Q: A phenylalanine sits on a strand of our target, ribosome hibernation promoting factor, amid greasy and charged neighbours. The target's sequence is MKLNISGKNFTVTKALKDYAEKKLGKLERFFDSEVEAQVTLSVEKNRHIVEVTMPINGMLLRGETETYDMYSSIDAVVDKLEKQIEKYKTKTARNIKKKSFDYSGNGKKASNENEPRIVRIKKFALKPMDLEEAVMQMDLLGHDFFVFSNAETDEVNVVYKRRDGNYGLIEPELL

The starting minibinder is SRELEIFRSVMEAVKADPELRDRGDEARIALFQYFVKENPSMSREEQSALARRMVEIYDEIRQ

Here is the predicted structure of the unmutated complex.
Amino acid sequence: MKLNISGKNFTVTKALKDYAEKKLGKLERFFDSEVEAQVTLSVEKNRHIVEVTMPINGMLLRGETETYDMYSSIDAVVDKLEKQIEKYKTKTARNIKKKSFDYSGNGKKASNENEPRIVRIKKFALKPMDLEEAVMQMDLLGHDFFVFSNAETDEVNVVYKRRDGNYGLIEPELL
Amino acid sequence: SRELEIFRSVMEAVKADPELRDRGDEARIALFQYFVKENPSMSREEQSALARRMVEIYDEIRQ
């Protein structure tokens, strides 16, 4: 596992770095390939805050904890991430690394293996949609935030559910 | 990059709105998933770099 550990208003000691690597490194057992995590450690008054971001197969797993002790905060964030990983694997079918490989192509190919192979990969582009469709898709998926390409503007927009039951729209302004 | 400019603009809007400012992680996660889906050939290394830059920008904005 590759850890990028940084302190925000806080100097990360070697002991803390070693502890974080040891504890978060245990999460690697859930994956077939090397994973990367961004770890931010910060202290505000007596609050010891740990934030972890793990990009996995187009998903972003995130955990944040705070306690009165940095070592306890690291322990708690590991537990939180473990629960998210288990939920991710159970609810969403993930092809973690169960594939056959194509042989690099020399003329004669003999398919002597009983295992299925990936013979084609299709690339999908996201289609633009209007705001009404984006709201409908967000509601259908049960999401509170939904990012889409607006068919009327050709720009990326974000629609979201407000706490009052209405919808909001974020229209990024670019130079 | 264009993705990071979009992300910065969204996160600034999130910070400015009391309704949104404690929901910045939701926006970050949704944008990351969108950018990866929009670029399906993005390698694991490129996805990790994108995620890392998004954390850096978010931390900068929250200061």

How do they meet?

A: The binder's first helix lies against target Pro172, the following loop reaches that phenylalanine, Phe145, and two more helices cover further strands. Every structure and binding verdict here comes from computation, not experiment.

Q: Does the binder mutation Ala30Met improve binding?

A: No, it is a large predicted regression. Alanine only grazes target Phe145 and Val147. Methionine presses on Phe145, but the binder shifts and its Glu19 loses a salt bridge to target Arg163. There is probably too little room.

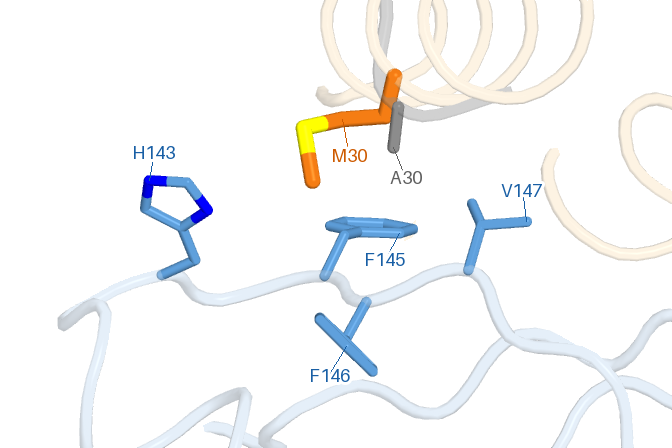
Ala30Met beside target Phe145 and Val147, with the old side chain gray, the new one orange and target residues blue. These views use one predicted model apiece and draw its polar contacts as dashes; some don't hold up in repeat predictions, and the text doesn't count them.

Q: Does the Phe32Tyr mutant bind more tightly than the baseline?

A: No, about as tightly in the model. The ring keeps target Gly58 and Leu60 while leaving Pro55 and Met59, so the hydroxyl seems tolerated.

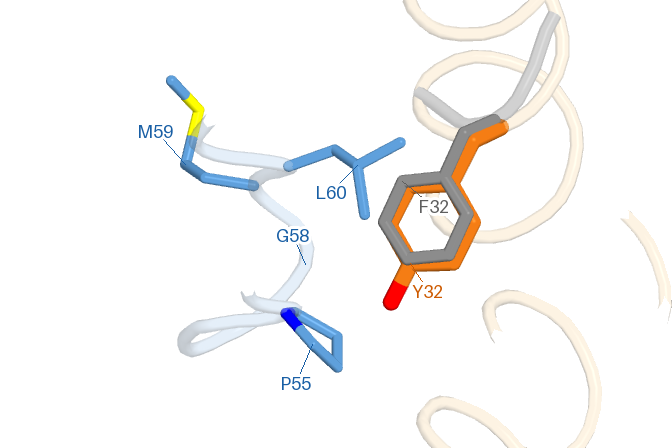
Phe32Tyr with target Pro55, Gly58, Met59 and Leu60.

Q: True or false: with Phe32Tyr/Ser48Asn, the binder no longer binds as well.

A: False; predicted binding is about the same. Tyrosine rests on target Gly58, Met59 and Leu60, and asparagine meets target Glu36 as serine does. The starting design remains the baseline.

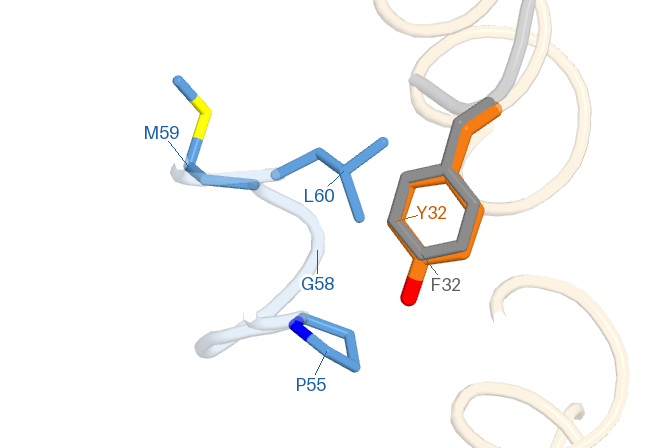
Phe32Tyr against target Gly58, Met59 and Leu60.

Q: Is Leu20Phe/Asp25Asn beneficial?

A: No, it is predicted to be very detrimental. Leucine nestles among target Phe145, Tyr160 and Ile170, whereas phenylalanine misses Ile170. Neutral asparagine gives up aspartate's salt bridge to target Arg62. Either could be responsible.

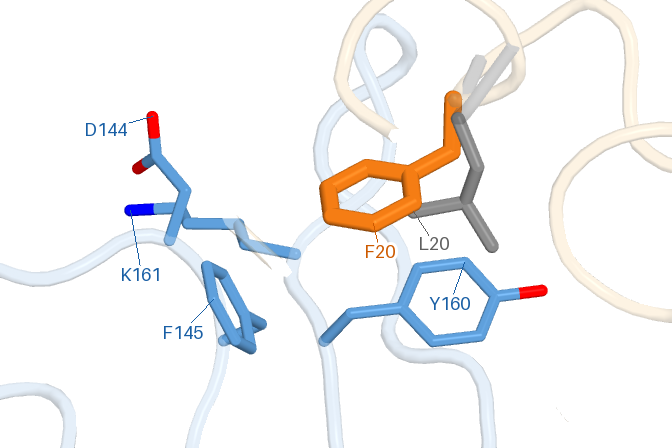
Leu20Phe near target Phe145 and Tyr160, with the old binder laid onto the new pose.

Q: Is Ala13Lys/Phe32Tyr an improvement?

A: Yes, a predicted improvement, and the new baseline. Alanine hardly reaches target Ile170, while lysine stretches along Ile170 to Glu173 and pairs with that glutamate's charge. Since Phe32Tyr alone changes little, lysine is the likely source.

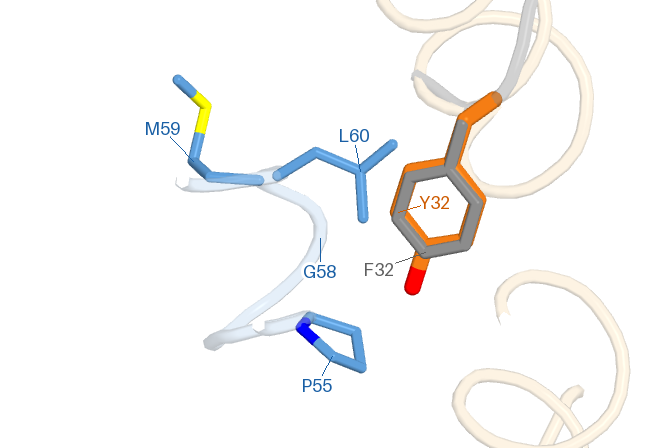
Phe32Tyr beside target Gly58 and Leu60.

Q: Does Asp25Tyr/Gln63Tyr tighten binding?

A: No, it is expected to loosen it. Aspartate's bridge to target Arg62 and glutamine's contact with target Lys8 both disappear, and neither tyrosine finds a lasting partner.

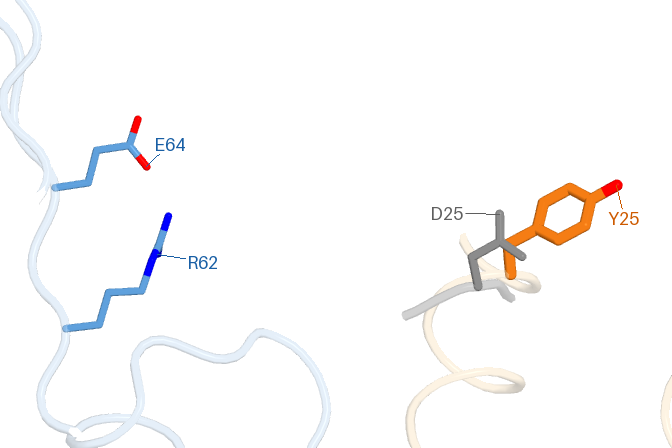
Asp25Tyr with target Arg62 and Glu64.

Q: True or false: Tyr58Arg weakens binding.

A: False; predicted binding is better, and this becomes the baseline. Tyrosine has no stable target contact, but arginine forms a salt bridge with target Glu51, as binder Arg28 now does too. That apparently outweighs sitting near target Arg62's positive charge.

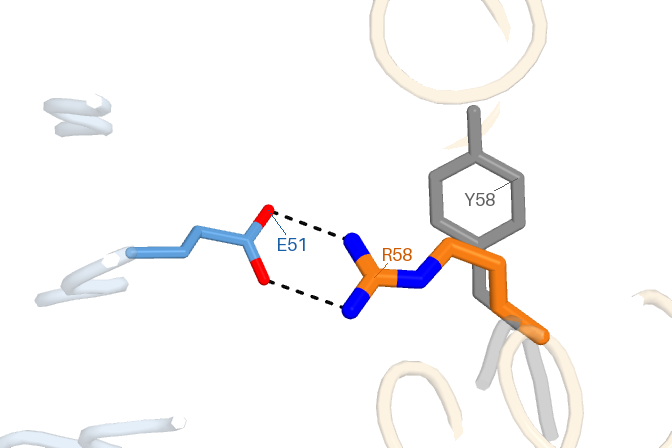
Tyr58Arg and target Glu51.

Q: Can Arg52Lys be regarded as beneficial?

A: No, it is computed to be inconsequential, so arginine stays. Lysine trades a salt bridge with target Glu36 for packing against target Gln38, suggesting that bridge is replaceable.

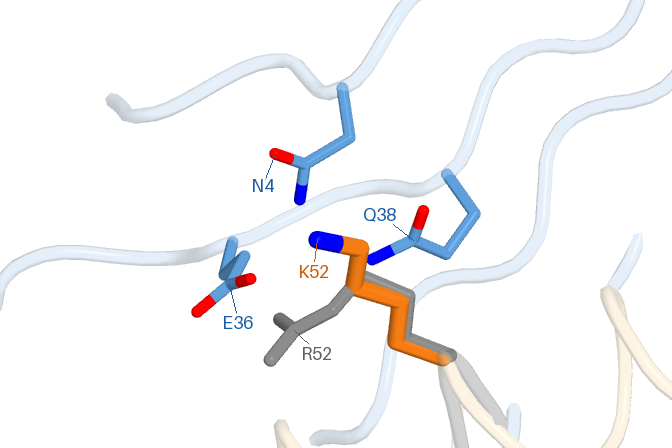
Arg52Lys near target Glu36 and Gln38.

Q: Does Glu26Tyr represent an improvement?

A: No, a steep predicted regression. Both residues touch target Phe145, and tyrosine even removes a like-charge pairing with target Asp144, so the local contacts don't explain it. Farther along, binder Gln33 loses its hold on target Met59 and Leu60.

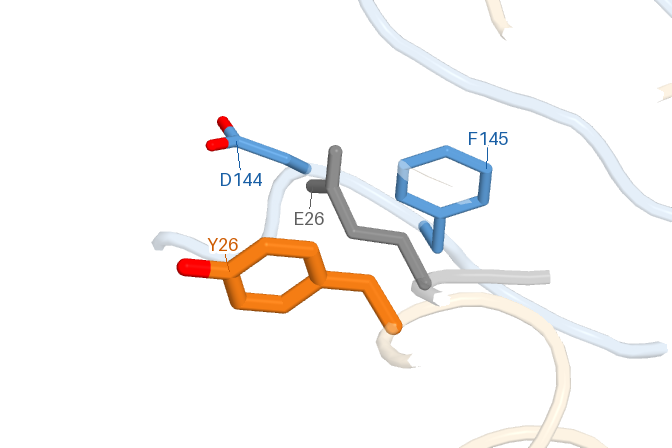
Glu26Tyr beside target Asp144 and Phe145.

Q: Does the Arg23Lys mutant bind more tightly?

A: No, less tightly, by prediction. Lysine keeps the charge and the contact with target Phe145, but not arginine's hydrogen bond to the backbone of target Lys161. Binder Glu19 also switches its salt bridge from target Arg163 to Arg162. Arginine's branched tip may organize this loop.

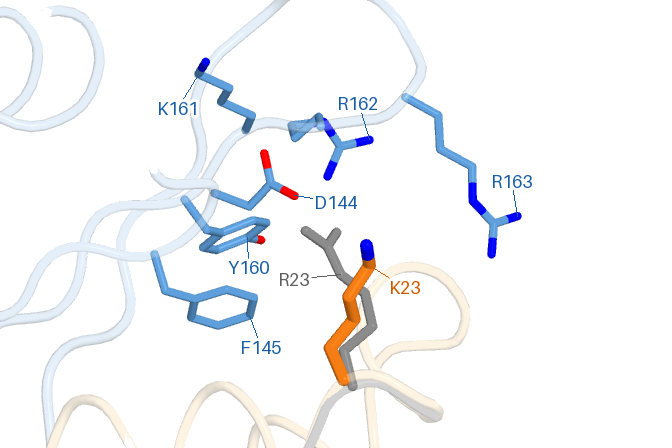
Arg23Lys with target Phe145, Lys161 and Arg163.

Q: True or false: Glu38Ala/Ser48Asn binds less well than the baseline.

A: False; it is modelled to bind better, and both mutations are kept. Alanine settles against target Leu126, which glutamate only brushes, and asparagine retains target Glu36. A small nonpolar residue plausibly suits leucine, but neither mutation is tested alone.

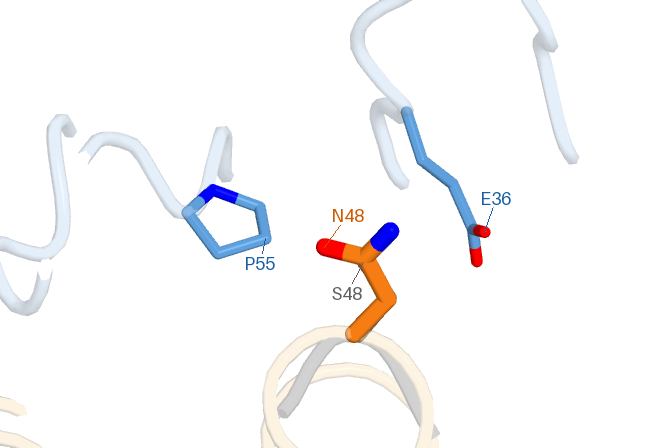
Ser48Asn near target Glu36 and Pro55.

Q: Is Tyr34Ile beneficial?

A: No, the predictions make it highly detrimental. Tyrosine spans target Leu126, Val147, Phe148 and Val156, while isoleucine reaches only Phe146 and Val147. This broad hydrophobic patch seems to need the ring's reach.

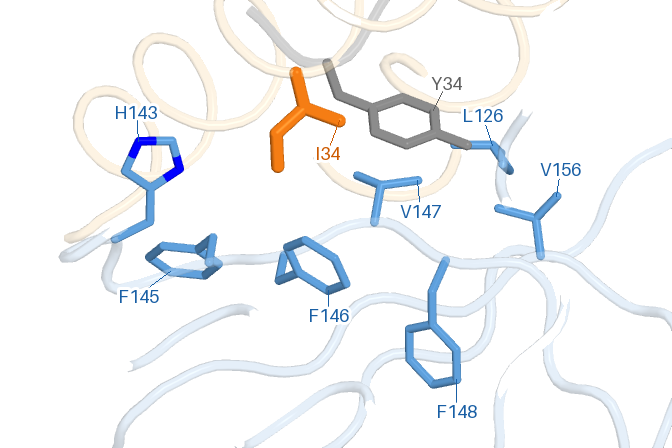
Tyr34Ile among target Leu126, Phe146, Val147, Phe148 and Val156.

Q: Is Arg23Tyr/Ala30Ile an improvement?

A: No, a major predicted regression. Tyrosine lies on target Asp144 and Phe145 without arginine's bond to Lys161. Isoleucine touches more than alanine does, meeting target Phe124, Phe145 and Val147, yet binder Val10 and Lys13 leave target Pro172. Both positions also suffer when changed singly, so both may contribute.

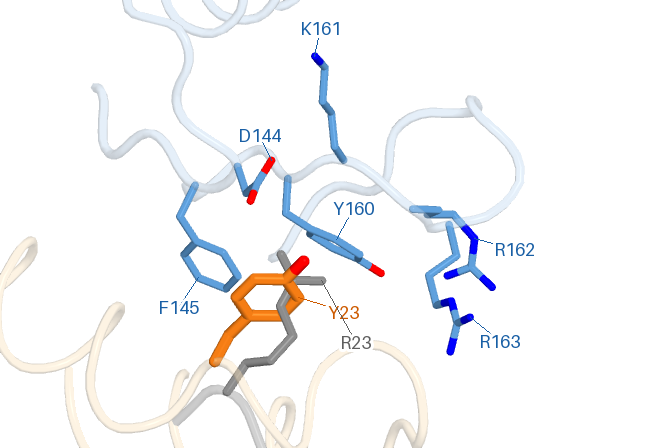
Arg23Tyr with target Asp144, Phe145 and Lys161.

Q: Does Leu20Phe/Asn48Tyr bind more tightly?

A: No, far less tightly in the model. Phenylalanine adds target Val158 to leucine's partners, and tyrosine adds target Val35 and Pro55 to asparagine's. However, binder Glu19 and Arg23 lose hydrogen bonds to target Arg163 and Lys161. Extra bulk may unseat the loop.

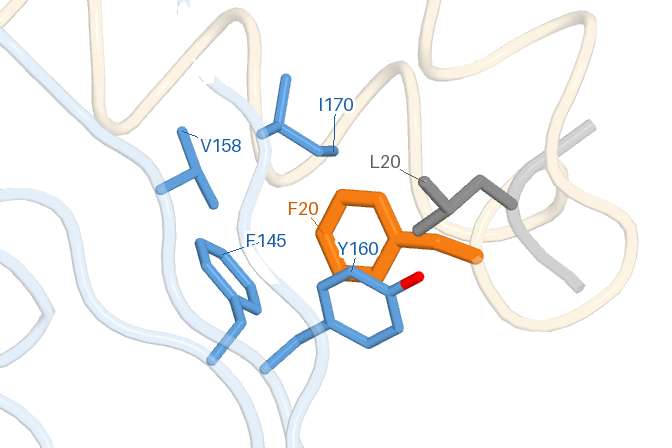
Leu20Phe among target Phe145, Val158, Tyr160 and Ile170.

Q: True or false: Glu19Ile/Leu20Met weakens binding.

A: True, predicted binding is much weaker. Glutamate holds target Arg163 through a salt bridge and hydrogen bonds, whereas isoleucine merely leans on Arg162. Methionine drops leucine's contact with target Ile170. The two effects can't be separated.

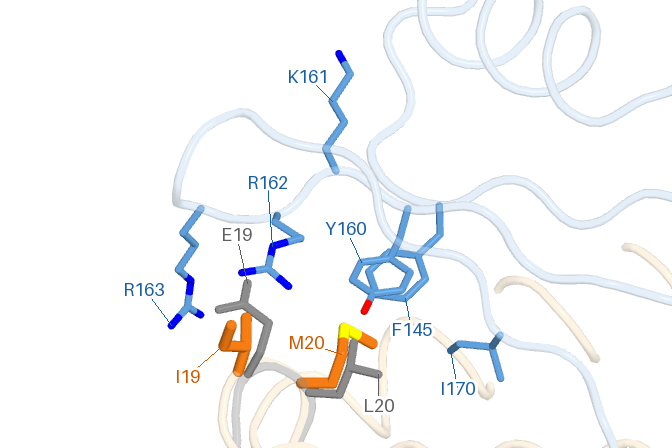
Glu19Ile/Leu20Met with target Phe145, Arg162, Arg163 and Ile170.

Q: Can Arg58Gly be considered beneficial?

A: No, it is expected to be detrimental. Target Glu51 loses its salt bridges to both this position and binder Arg28, which supports their value. Glycine also tends to destabilize helices.

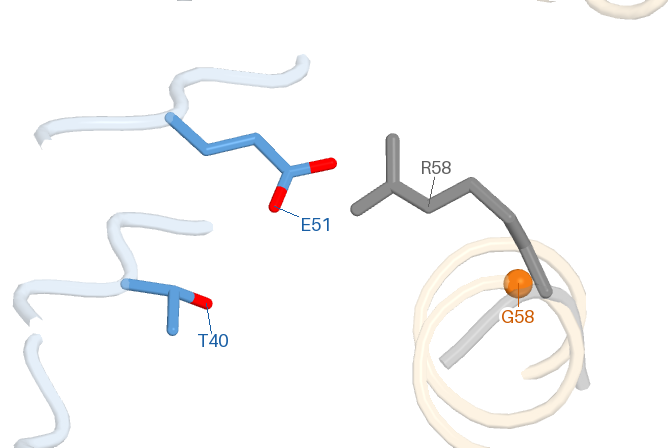
Arg58Gly near target Thr40 and Glu51.

Q: Does Leu20Tyr/Asp25Glu improve matters?

A: No, it is a large computed regression. Glutamate preserves aspartate's bridge to target Arg62, but tyrosine misses target Ile170, and binder Glu19 lets go of target Arg163. That points toward position 20, though no mutant isolates it.

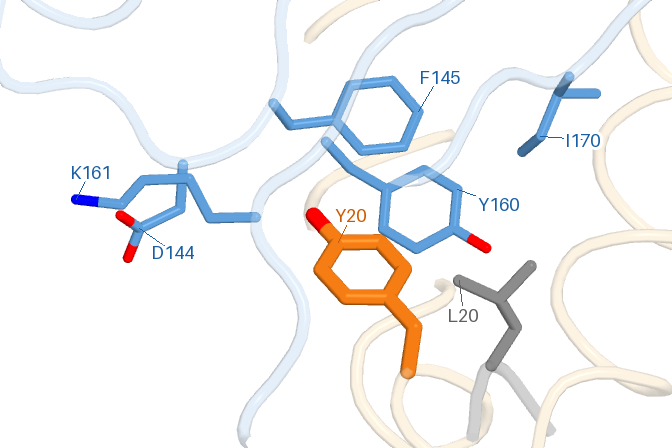
Leu20Tyr beside target Phe145, Tyr160 and Ile170.

Q: Does Ala27Met/Gln33Thr bind more tightly?

A: No, much less tightly, by prediction. Methionine extends beyond alanine's partner, target Phe145, to Val158, and the binder moves. Shorter threonine loses glutamine's contact with target Met59 and its hydrogen bond to Leu60's backbone. Crowding, lost reach or both could matter.

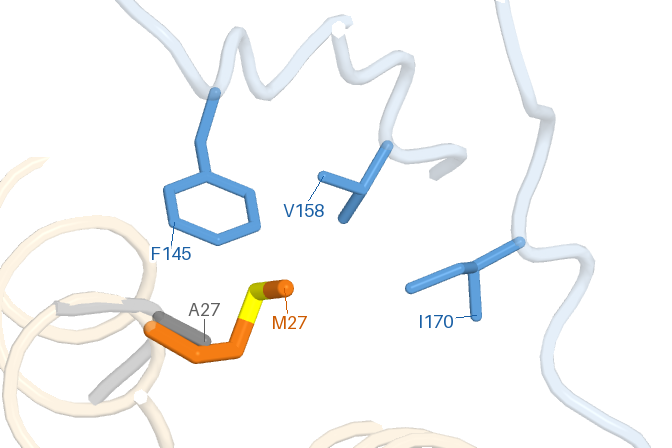
Ala27Met near target Phe145 and Val158, with the old binder laid onto the new pose.

Q: Which design comes out best?

A: The one carrying Ala13Lys/Phe32Tyr/Glu38Ala/Ser48Asn/Tyr58Arg, predicted to bind far better than the start, with a confidently modelled interface. Its sequence is SRELEIFRSVMEKVKADPELRDRGDEARIALYQYFVKANPSMSREEQNALARRMVEIRDEIRQ

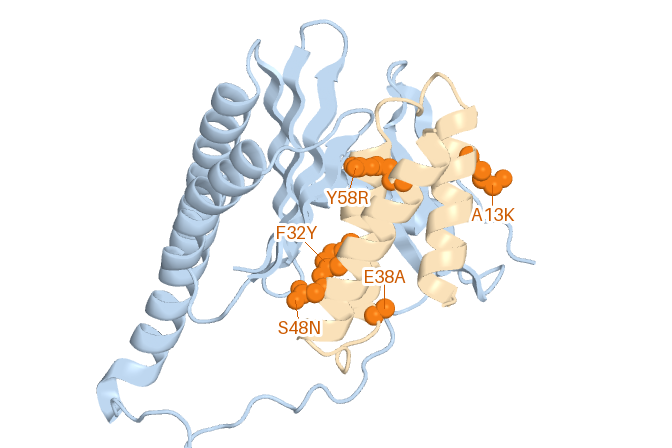
The final complex, with the target pale blue, the binder pale orange and side chains that differ from the start as orange spheres.

Q: So what does this target want from a binder?

A: The predictions favor a close fit around target Phe145, with binder Leu20, Glu26 and small residues at 27 and 30. They favor Tyr34 across the hydrophobic patch by target Val147, and probably alanine at 38 beside target Leu126.

Around that core, they favor well-placed polar side chains: binder Lys13 for target Glu173, Glu19 for target Arg163, Arg23 for target Lys161's backbone, an acid at 25 for target Arg62, Gln33 for target Leu60's backbone, and Arg58 for target Glu51. Some of these rest only on paired mutations. Binder positions 32 and 52 tolerate the conservative swaps tried.

They disfavor added bulk near target Phe145, shrinking binder Tyr34, and disturbing the loop's bonds to target Lys161 and Arg163, even when a replacement touches more of the target.